Side-chain swaps in a nanobody designed against an archaeal winged helix-turn-helix protein

An arginine on one of the target's helices meets the starting nanobody in two ways, lying against aromatic rings and pairing its charge with an aspartate. The target is an ArnR1-like winged helix-turn-helix domain-containing protein from a Candidatus Bathyarchaeota archaeon, and the sequence used may be one domain of it. All structures and binding changes described here are computed predictions, with no laboratory measurement behind them.

Target sequence: MKRRRVDLNFAKIVLAELERYGPLGRTQLEKRALIKDGSRATRARFDGILQFLKEHGYVEKASAERRAPYRITGKGRRFLEAL

Starting nanobody (VHH, 124 residues): QVQLVESGGGLVQAGDSLTLSCAASGRISGILPMGWFRQHPGKEREFVASIFRRDSATYYADSVKGRFTISRDDVKNMVYLQMNSLKPEDTAVYYCAALKIVRSGGSRTLDVYWGQGTQVTVSS

Predicted structure:
């Protein structure tokens, strides 16, 4: 079966920003994470990481509102601790 | 590489129970959590339940809390999903997943392995 490769260091940065400064809107989270990564990360890499984190239950919208900011979940905190 | 094989799916009535099983084989060292995801027709996969290998901490999607229980047998490298009080909205293809940390090129990557899926259909 196909496997998906995820940049763990970038995923860790995104989770850490939300753990420390969350909840954060998408644009602010993206900006913070790209700056901290220090690589030539693109918007597409951020979109992929955010989708991965949401899909796996590490990150969620803070409310039901369409533009609600993101926050780290309990599962996300446990995952971050293991990193 | 890691291989995952799901079993236990089927057609049941609302209110019934099913147990899904996932056998993991191959290079399984470095796996952090294992878990279950499901995919409704025309939708993206969604998280259902996960269990962390080291401390057996469990996490559930809100839609299944209180009805589903994830467990593991580390000797057999098996993960189980006990599904009780099944509802028609639980109808989906259920996938086992394993997340493994791999060091590559001075950074760490997370390899996500998927099984082939097992169909669960809950009729009203």
């Amino acid at each position: 079966m196909k496997r998906r490769r995820v940049d763990l260091n970038f995923a860790k940065i995104v989770l850490a920003e939300l753990e420390r400064y969350g909840p954060l809107g998408r644009t602010q989270l993206e900006k913070r994470a790209l700056i901290k990564d220090g690589s030539r990360a693109t918007r597409a890499r951020f979109d992929g990481i955010l989708q991965f984190l949401k899909e796996h239950g590490y990150v969620e919208k803070a409310s039901a509102e369409r533009r609600a900011p993101y926050r780290i979940t309990g599962k996300g905190r446990r995952f971050l601790e293991a990193l | 590489q890691v291989q995952l094989v799901e079993s236990g799916g089927g057609l049941v009535q609302a209110g019934d129970s099913l147990t899904l099983s996932c056998a993991a084989s191959g290079r399984i060292s470095g796996i952090l959590p294992m878990g279950w995801f499901r995919q409704h027709p025309g939708k993206e996969r969604e998280f259902v339940a996960s269990i962390f290998r080291r401390d057996s901490a469990t996490y559930y999607a809100d839609s299944v809390k209180g009805r589903f229980t994830i467990s593991r047998d580390d000797v057999k490298n098996m993960v189980y999903l006990q599904m009780n009080s099944l509802k028609p909205e639980d109808t989906a293809v259920y996938y086992c997943a394993a997340l493994k940390i791999v060091r590559s090129g001075g950074s760490r990557t997370l390899d996500v392995y998927w099984g082939q899926g097992t169909q669960v259909t809950v009729s009203s």

Numbering runs sequentially along each chain and follows no antibody scheme. In the starting model, the binder's CDR1 and CDR2 meet the target helix spanning G74 to A82, which carries that arginine, R78. Framework aromatics gather around target H56, and CDR3 runs alongside target R3 to L8. Each candidate is made from the running best and compared with it.

The first candidate carries Y59→E in CDR2, removing a tyrosine that lies against target G74, K75 and R78. This swap is predicted to weaken binding, and the starting design remains the running best. The variant cannot be placed reliably on the target. Although glutamate complements the nearby positive charges, it probably cannot replace the broad surface that a ring offers to lysine and arginine side chains.

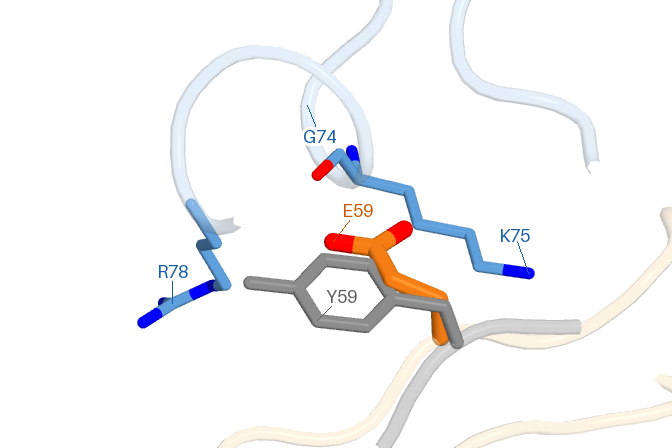
Binder swap Y59→E beside target G74, K75 and R78, with the old side chain in gray, the new one in orange and target residues in blue. Each close-up shows one of several predicted models, with close polar atoms joined by dashes; the text follows the consensus of the predictions, so the two can differ.

The swap P33→V changes a CDR1 proline that only grazes target Y58. Following it, the modelled complex is more stable, and this candidate becomes the running best. Valine makes equally little contact with Y58. Elsewhere, binder R45 gains a salt bridge to target E55, while binder R108 loses its backbone hydrogen bond to target L8. The local contacts do not explain the gain, which may come from freeing the backbone of proline's constraint.

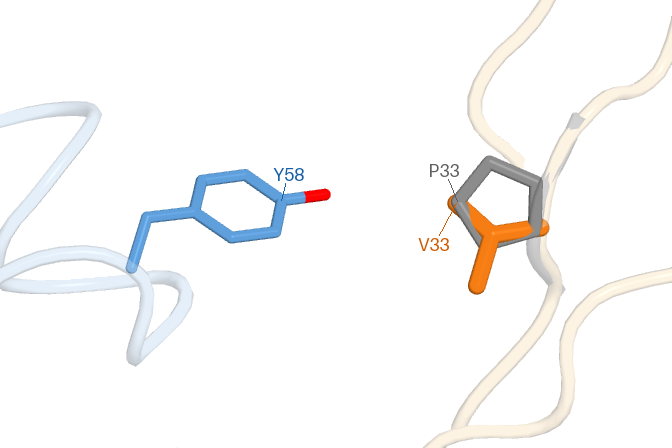
Binder swap P33→V beside target Y58.

The next candidate carries R108→I/L110→A in CDR3. The arginine rests on target L8, hydrogen-bonds to the backbone of L83 and sits near the like charge of K12. The leucine pairs its backbone with target V6 and contacts V6, L8, F52 and F79. In the prediction, this mutant looks like a large improvement, and both swaps are carried forward.

Binder I108 lies against target L8, restores the backbone pairing with it and adds a backbone hydrogen bond to N9. Binder A110 keeps the bond to target V6 and the contact with L8. Binder E44 and R103 gain hydrogen bonds, while L99 and I101 lose some packing. Less repulsion and less bulk plausibly let the loop settle along the target backbone, although neither swap can be credited alone.

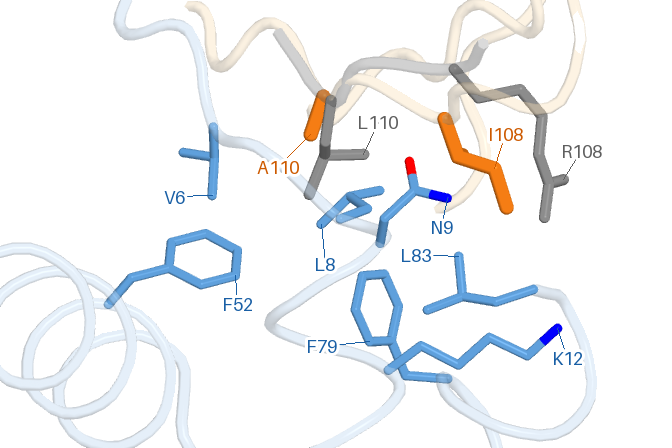
Binder swaps R108→I/L110→A among target V6, L8, N9, K12, F52, F79 and L83.

The same positions change in I108→W/A110→K, replacing residues that both touch target L8 and bond to the stretch from V6 to N9. These swaps are predicted to weaken binding greatly and are dropped. No dependable arrangement of the complex emerges. A bulky ring may not fit here, and lysine would bring a charge toward a hydrophobic patch, but the two effects cannot be separated.

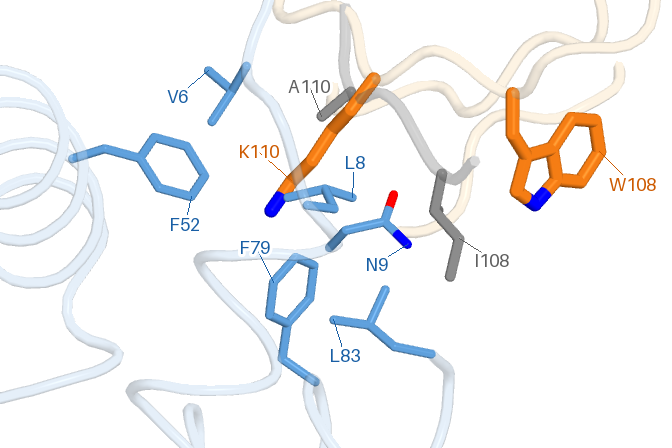
Binder swaps I108→W/A110→K, overlaid on the earlier design's pose, with target V6, L8, N9, F52, F79 and L83.

Another CDR3 candidate carries G106→E/I108→D/V112→I/Y113→H. Binder G106 and I108 hydrogen-bond through their backbones to target N9, and I108 also holds target L8. Binder V112 pairs with the backbone of target R4 and touches H56, while binder Y113 lies on target R3. Following these swaps, the computed complex is less stable, so the running best stands.

Both bonds to target N9 disappear, although binder D108 still holds L8. Binder I112 adds packing against target R4 and F52, and binder H113 stays on R3. Framework E44 and R45 lose their links to target Q51 and E55. The missing polar contacts and an acid placed against a leucine are both plausible costs.

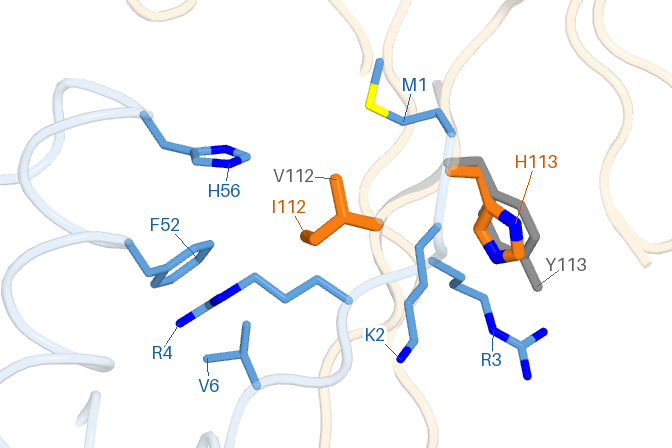
Binder swaps V112→I/Y113→H with target R3, R4, F52, H56 and nearby residues.

In CDR1, S29→P replaces a serine that has no persistent contact with the target. The modelled mutant looks neither better nor worse and is not retained. Proline also stays clear of the target, which suggests that this position contributes little to the interface.

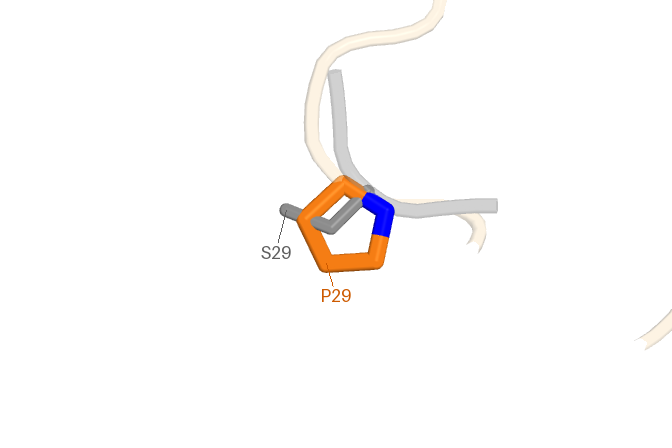
Binder swap S29→P, with no target residue near enough to be drawn.

The swap V102→I enlarges a CDR3 valine that has no regular partner on the target. It leaves predicted binding about as it is, and the running best is unchanged. Isoleucine brushes target R5, binder R54 comes near the like charge of target R78, and binder E44 and R103 lose hydrogen bonds. The added carbon appears too peripheral to matter much.

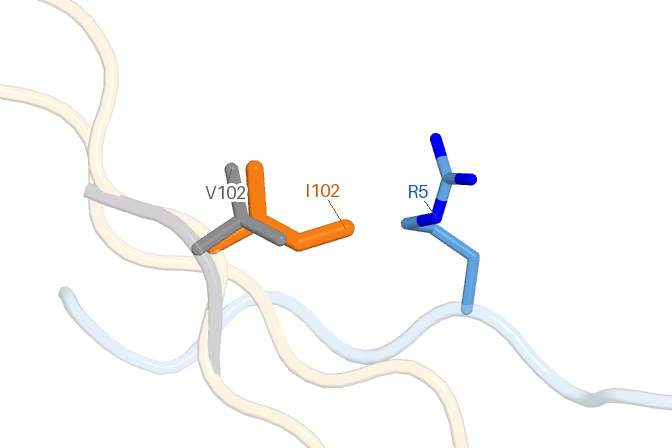
Binder swap V102→I beside target R5.

In CDR2, S56→G removes a side chain that does not consistently reach the target. With this swap, the modelled complex is about equally stable, and serine is kept. Glycine makes no lasting contact either, so the hydroxyl seems dispensable.

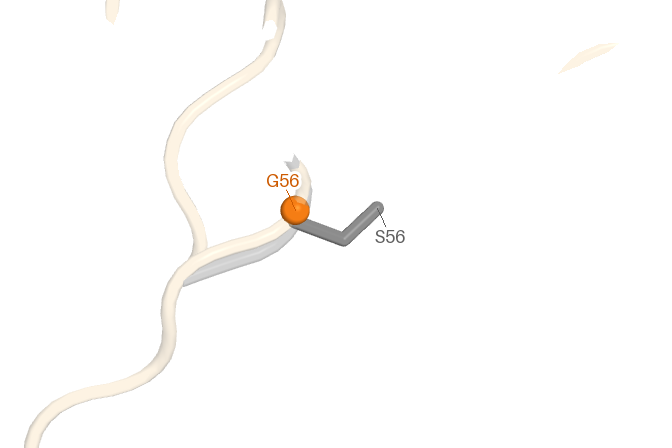
Binder swap S56→G, with no target residue within drawing range.

The following candidate combines R54→S/I101→V/V102→I/T109→S. In the running best, binder R54 grazes target R78, binder I101 grazes target L8, and binder T109 lightly touches target R5, V6 and L8. Binder V102 has no settled contact. The mutant looks like an improvement in the prediction and becomes the running best.

Binder S54 now hydrogen-bonds to target R78, while V101 and S109 settle against target L8 and R5, respectively. Binder I108 adds backbone pairing with target N9, although binder R45, R103 and G106 lose polar contacts. Removing a positive charge near R78 and trimming CDR3 side chains may allow a closer fit. The individual contributions are unresolved, though V102→I made little difference on its own.

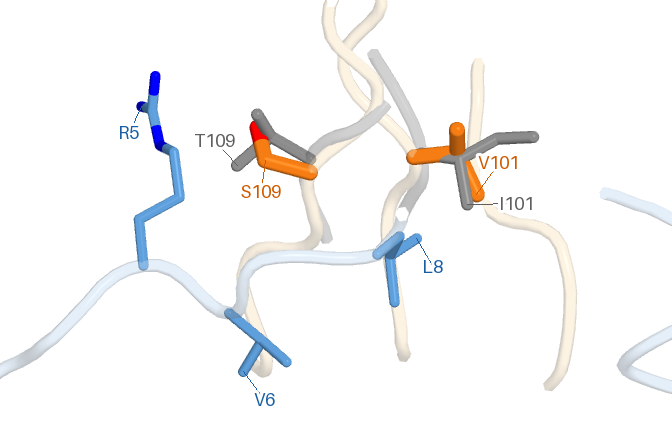
Binder swaps I101→V/T109→S with target R5, V6 and L8.

The candidate S50→N/Y59→T/L99→Y/I108→V alters both CDR2 and CDR3. Binder S50 hydrogen-bonds to target K75, and Y59 covers target G74, K75 and R78. Binder L99 contacts target F52 and F79, and I108 pairs with target L8 and N9. Together the swaps are predicted to weaken binding greatly, and none is kept. The binder's position is too uncertain for new contacts to be read. Loss of the ring at 59 is a reasonable suspect, as is crowding at 50 or 99.

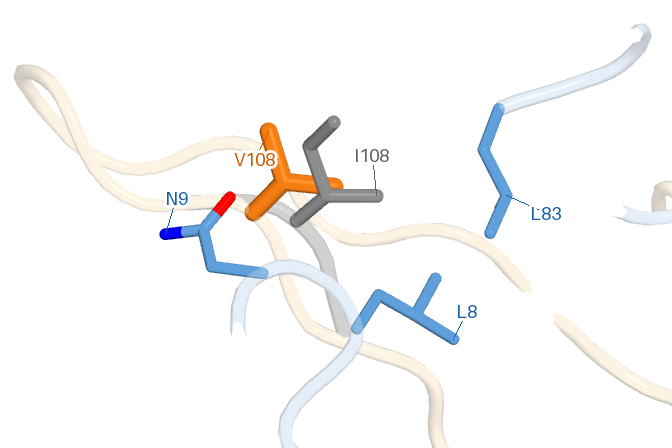
Binder swap I108→V with target L8, N9 and L83.

The swaps I108→R/S109→T restore two starting residues, replacing the isoleucine paired with target L8 and N9 and the serine resting on target R5. Following them, the predicted complex is less stable, and the running best stands. Binder R108 keeps its hold on target L8 and reaches L83 but no longer bonds to N9. Binder T109 only skims target R5 through L8. The pair seems to fit this stretch less closely than isoleucine and serine do.

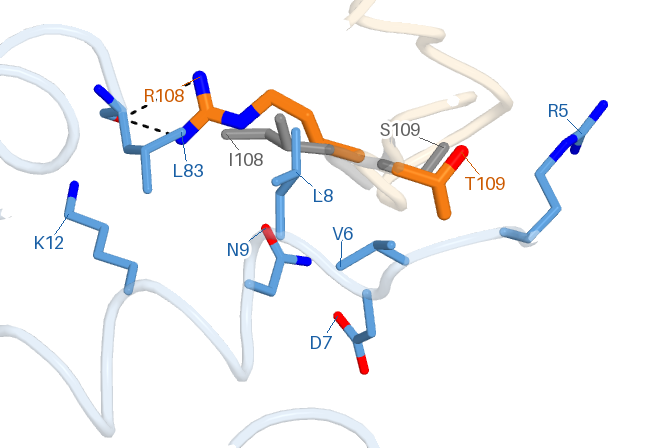
Binder swaps I108→R/S109→T with target R5 through N9, K12 and L83.

Next comes S54→E/V101→K/I108→M/S109→G. The outgoing residues provide, in order, a hydrogen bond to target R78, packing against L8, backbone pairing with L8 and N9, and contact with R5. As modelled, this mutant looks like a large step backward and is set aside.

Binder E54 forms a salt bridge with target R78, and M108 keeps the backbone pairing while reaching target L83. However, binder K101 and G109 make only glancing contacts, binder L32 loses target F79 and A82, and binder F47 loses target H56. A lysine beside hydrophobic surface and a flexible glycine may cost more packing than the salt bridge repays.

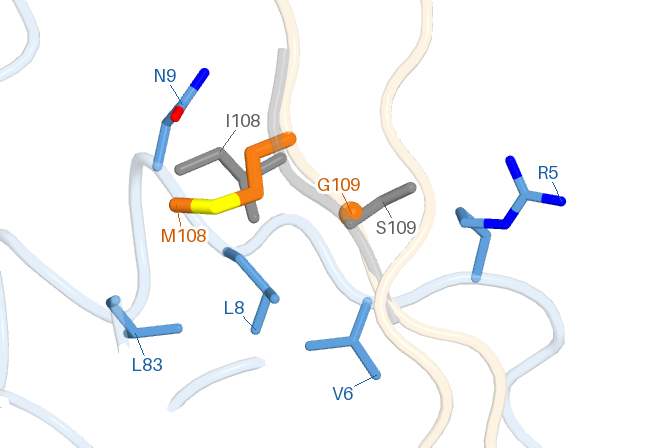
Binder swaps I108→M/S109→G with target R5, V6, L8, N9 and L83.

The swap I102→Y replaces the CDR3 isoleucine that brushes target R5. It leaves computed binding essentially unchanged and is not adopted. Tyrosine finds no lasting partner, although binder R45 regains its salt bridge to target E55 and binder G106 its bond to target N9. Position 102 probably tolerates different side chains because it lies at the margin of the site.

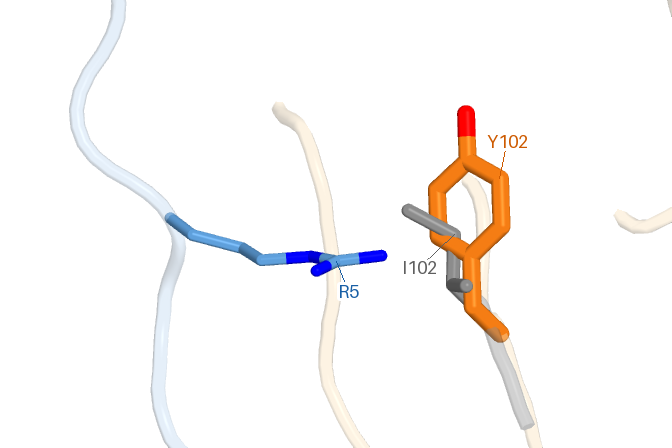
Binder swap I102→Y beside target R5.

In S107→Q/S109→M, two CDR3 serines are replaced, the first grazing target N9 and the second resting on target R5. After these swaps, the complex is predicted to be about as stable as before, and the serines stay. Glutamine and methionine make much the same contacts, while binder G106 and I108 gain contacts with target N9. There appears to be room for a long, unbranched side chain at both positions.

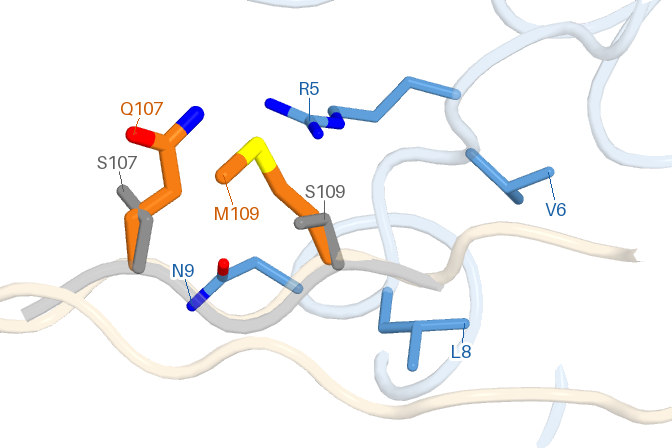
Binder swaps S107→Q/S109→M with target R5, V6, L8 and N9.

The candidate L32→I/Y59→R changes the CDR1 leucine lying on target F79 and A82, along with the tyrosine covering target G74, K75 and R78. In the prediction it looks like a large setback, and the running best is retained. No trustworthy placement is obtained. Arginine would face two positive target residues, making repulsion a likely factor, although the altered branching at binder position 32 could also contribute.

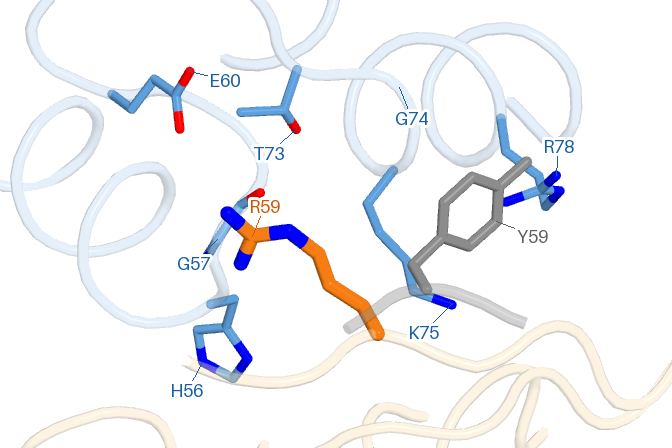
Binder swap Y59→R with target G74, K75, R78 and surrounding residues.

The swaps F52→H/S109→G replace the binder's CDR2 phenylalanine, which contacts target K75, R78 and F79, and the serine on target R5. They are predicted to weaken binding greatly and are discarded. Histidine keeps only the contact with R78, and glycine just skims target R5, V6 and L8. Binder F47 also loses target G57, and binder R45 nears the like charge of target R3. A smaller, more polar ring probably covers the helix less well, but the glycine may share responsibility.

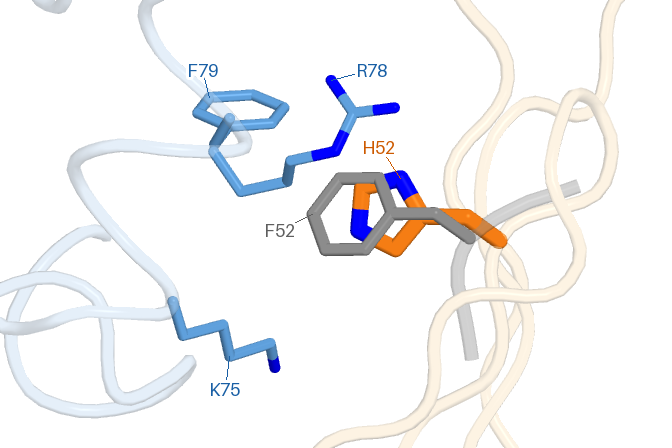
Binder swap F52→H with target K75, R78 and F79.

The swap Y59→D puts aspartate in place of the binder tyrosine lying across target G74, K75 and R78. Following it, the modelled complex is less stable, and tyrosine stays. Aspartate touches K75 and forms a salt bridge with R78, but binder S50 loses its hydrogen bond to K75, and binder S54 and D55 lose their bonds to R78. The ring may therefore help hold these target side chains where the rest of CDR2 can reach them.

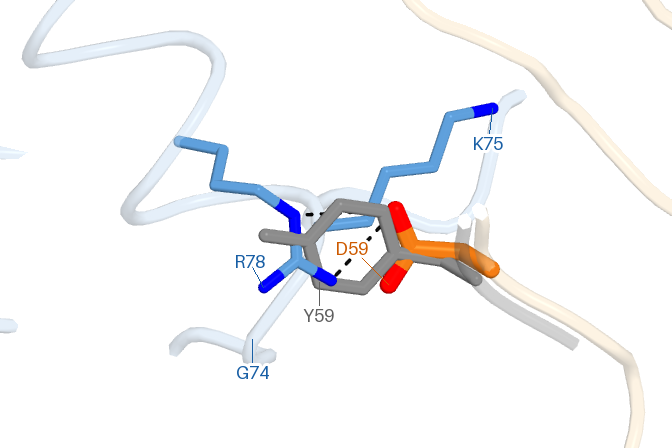
Binder swap Y59→D beside target G74, K75 and R78.

The best design overall carries P33→V/R54→S/I101→V/V102→I/R108→I/T109→S/L110→A. Its interface is modelled with confidence, and its predicted binding is far better than that of the starting nanobody.

Final sequence: QVQLVESGGGLVQAGDSLTLSCAASGRISGILVMGWFRQHPGKEREFVASIFRSDSATYYADSVKGRFTISRDDVKNMVYLQMNSLKPEDTAVYYCAALKVIRSGGSISADVYWGQGTQVTVSS

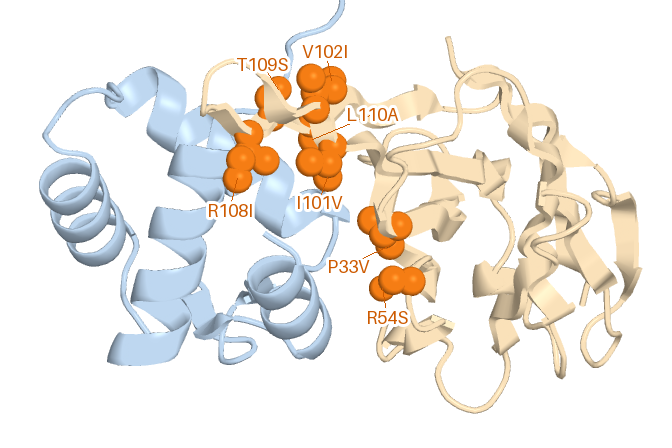
The whole final complex, with the target in pale blue, the binder in pale orange and the side chains that differ from the start as orange spheres.

At the target helix bearing K75, R78 and F79, the predictions favor aromatic cover bordered by polar partners. Binder Y59 and F52 supply the rings, S50, S54 and D55 supply hydrogen bonds and a salt bridge, and L32 adds hydrophobic contact. The evidence is clearest for Y59, where either acid alone lowers predicted binding. Nearby, the favored design keeps binder F37, F47 and V112 on target H56 and binder L99 on target F52 and F79. Valine is preferred to proline at binder position 33.

Along target R5 to N9, the predictions favor a CDR3 that pairs backbone to backbone, with compact hydrophobic residues at binder 101, 108 and 110 around target L8. Binder S109 and D111 engage target R5, and methionine also appears acceptable at 109. These preferences rest on combined swaps and are less certain individually. The predictions argue against charged or very bulky side chains around target L8, glycine at binder 109, and giving up aromatic packing for a complementary charge. Binder positions 29, 56 and 102 make little predicted difference with the residues tried.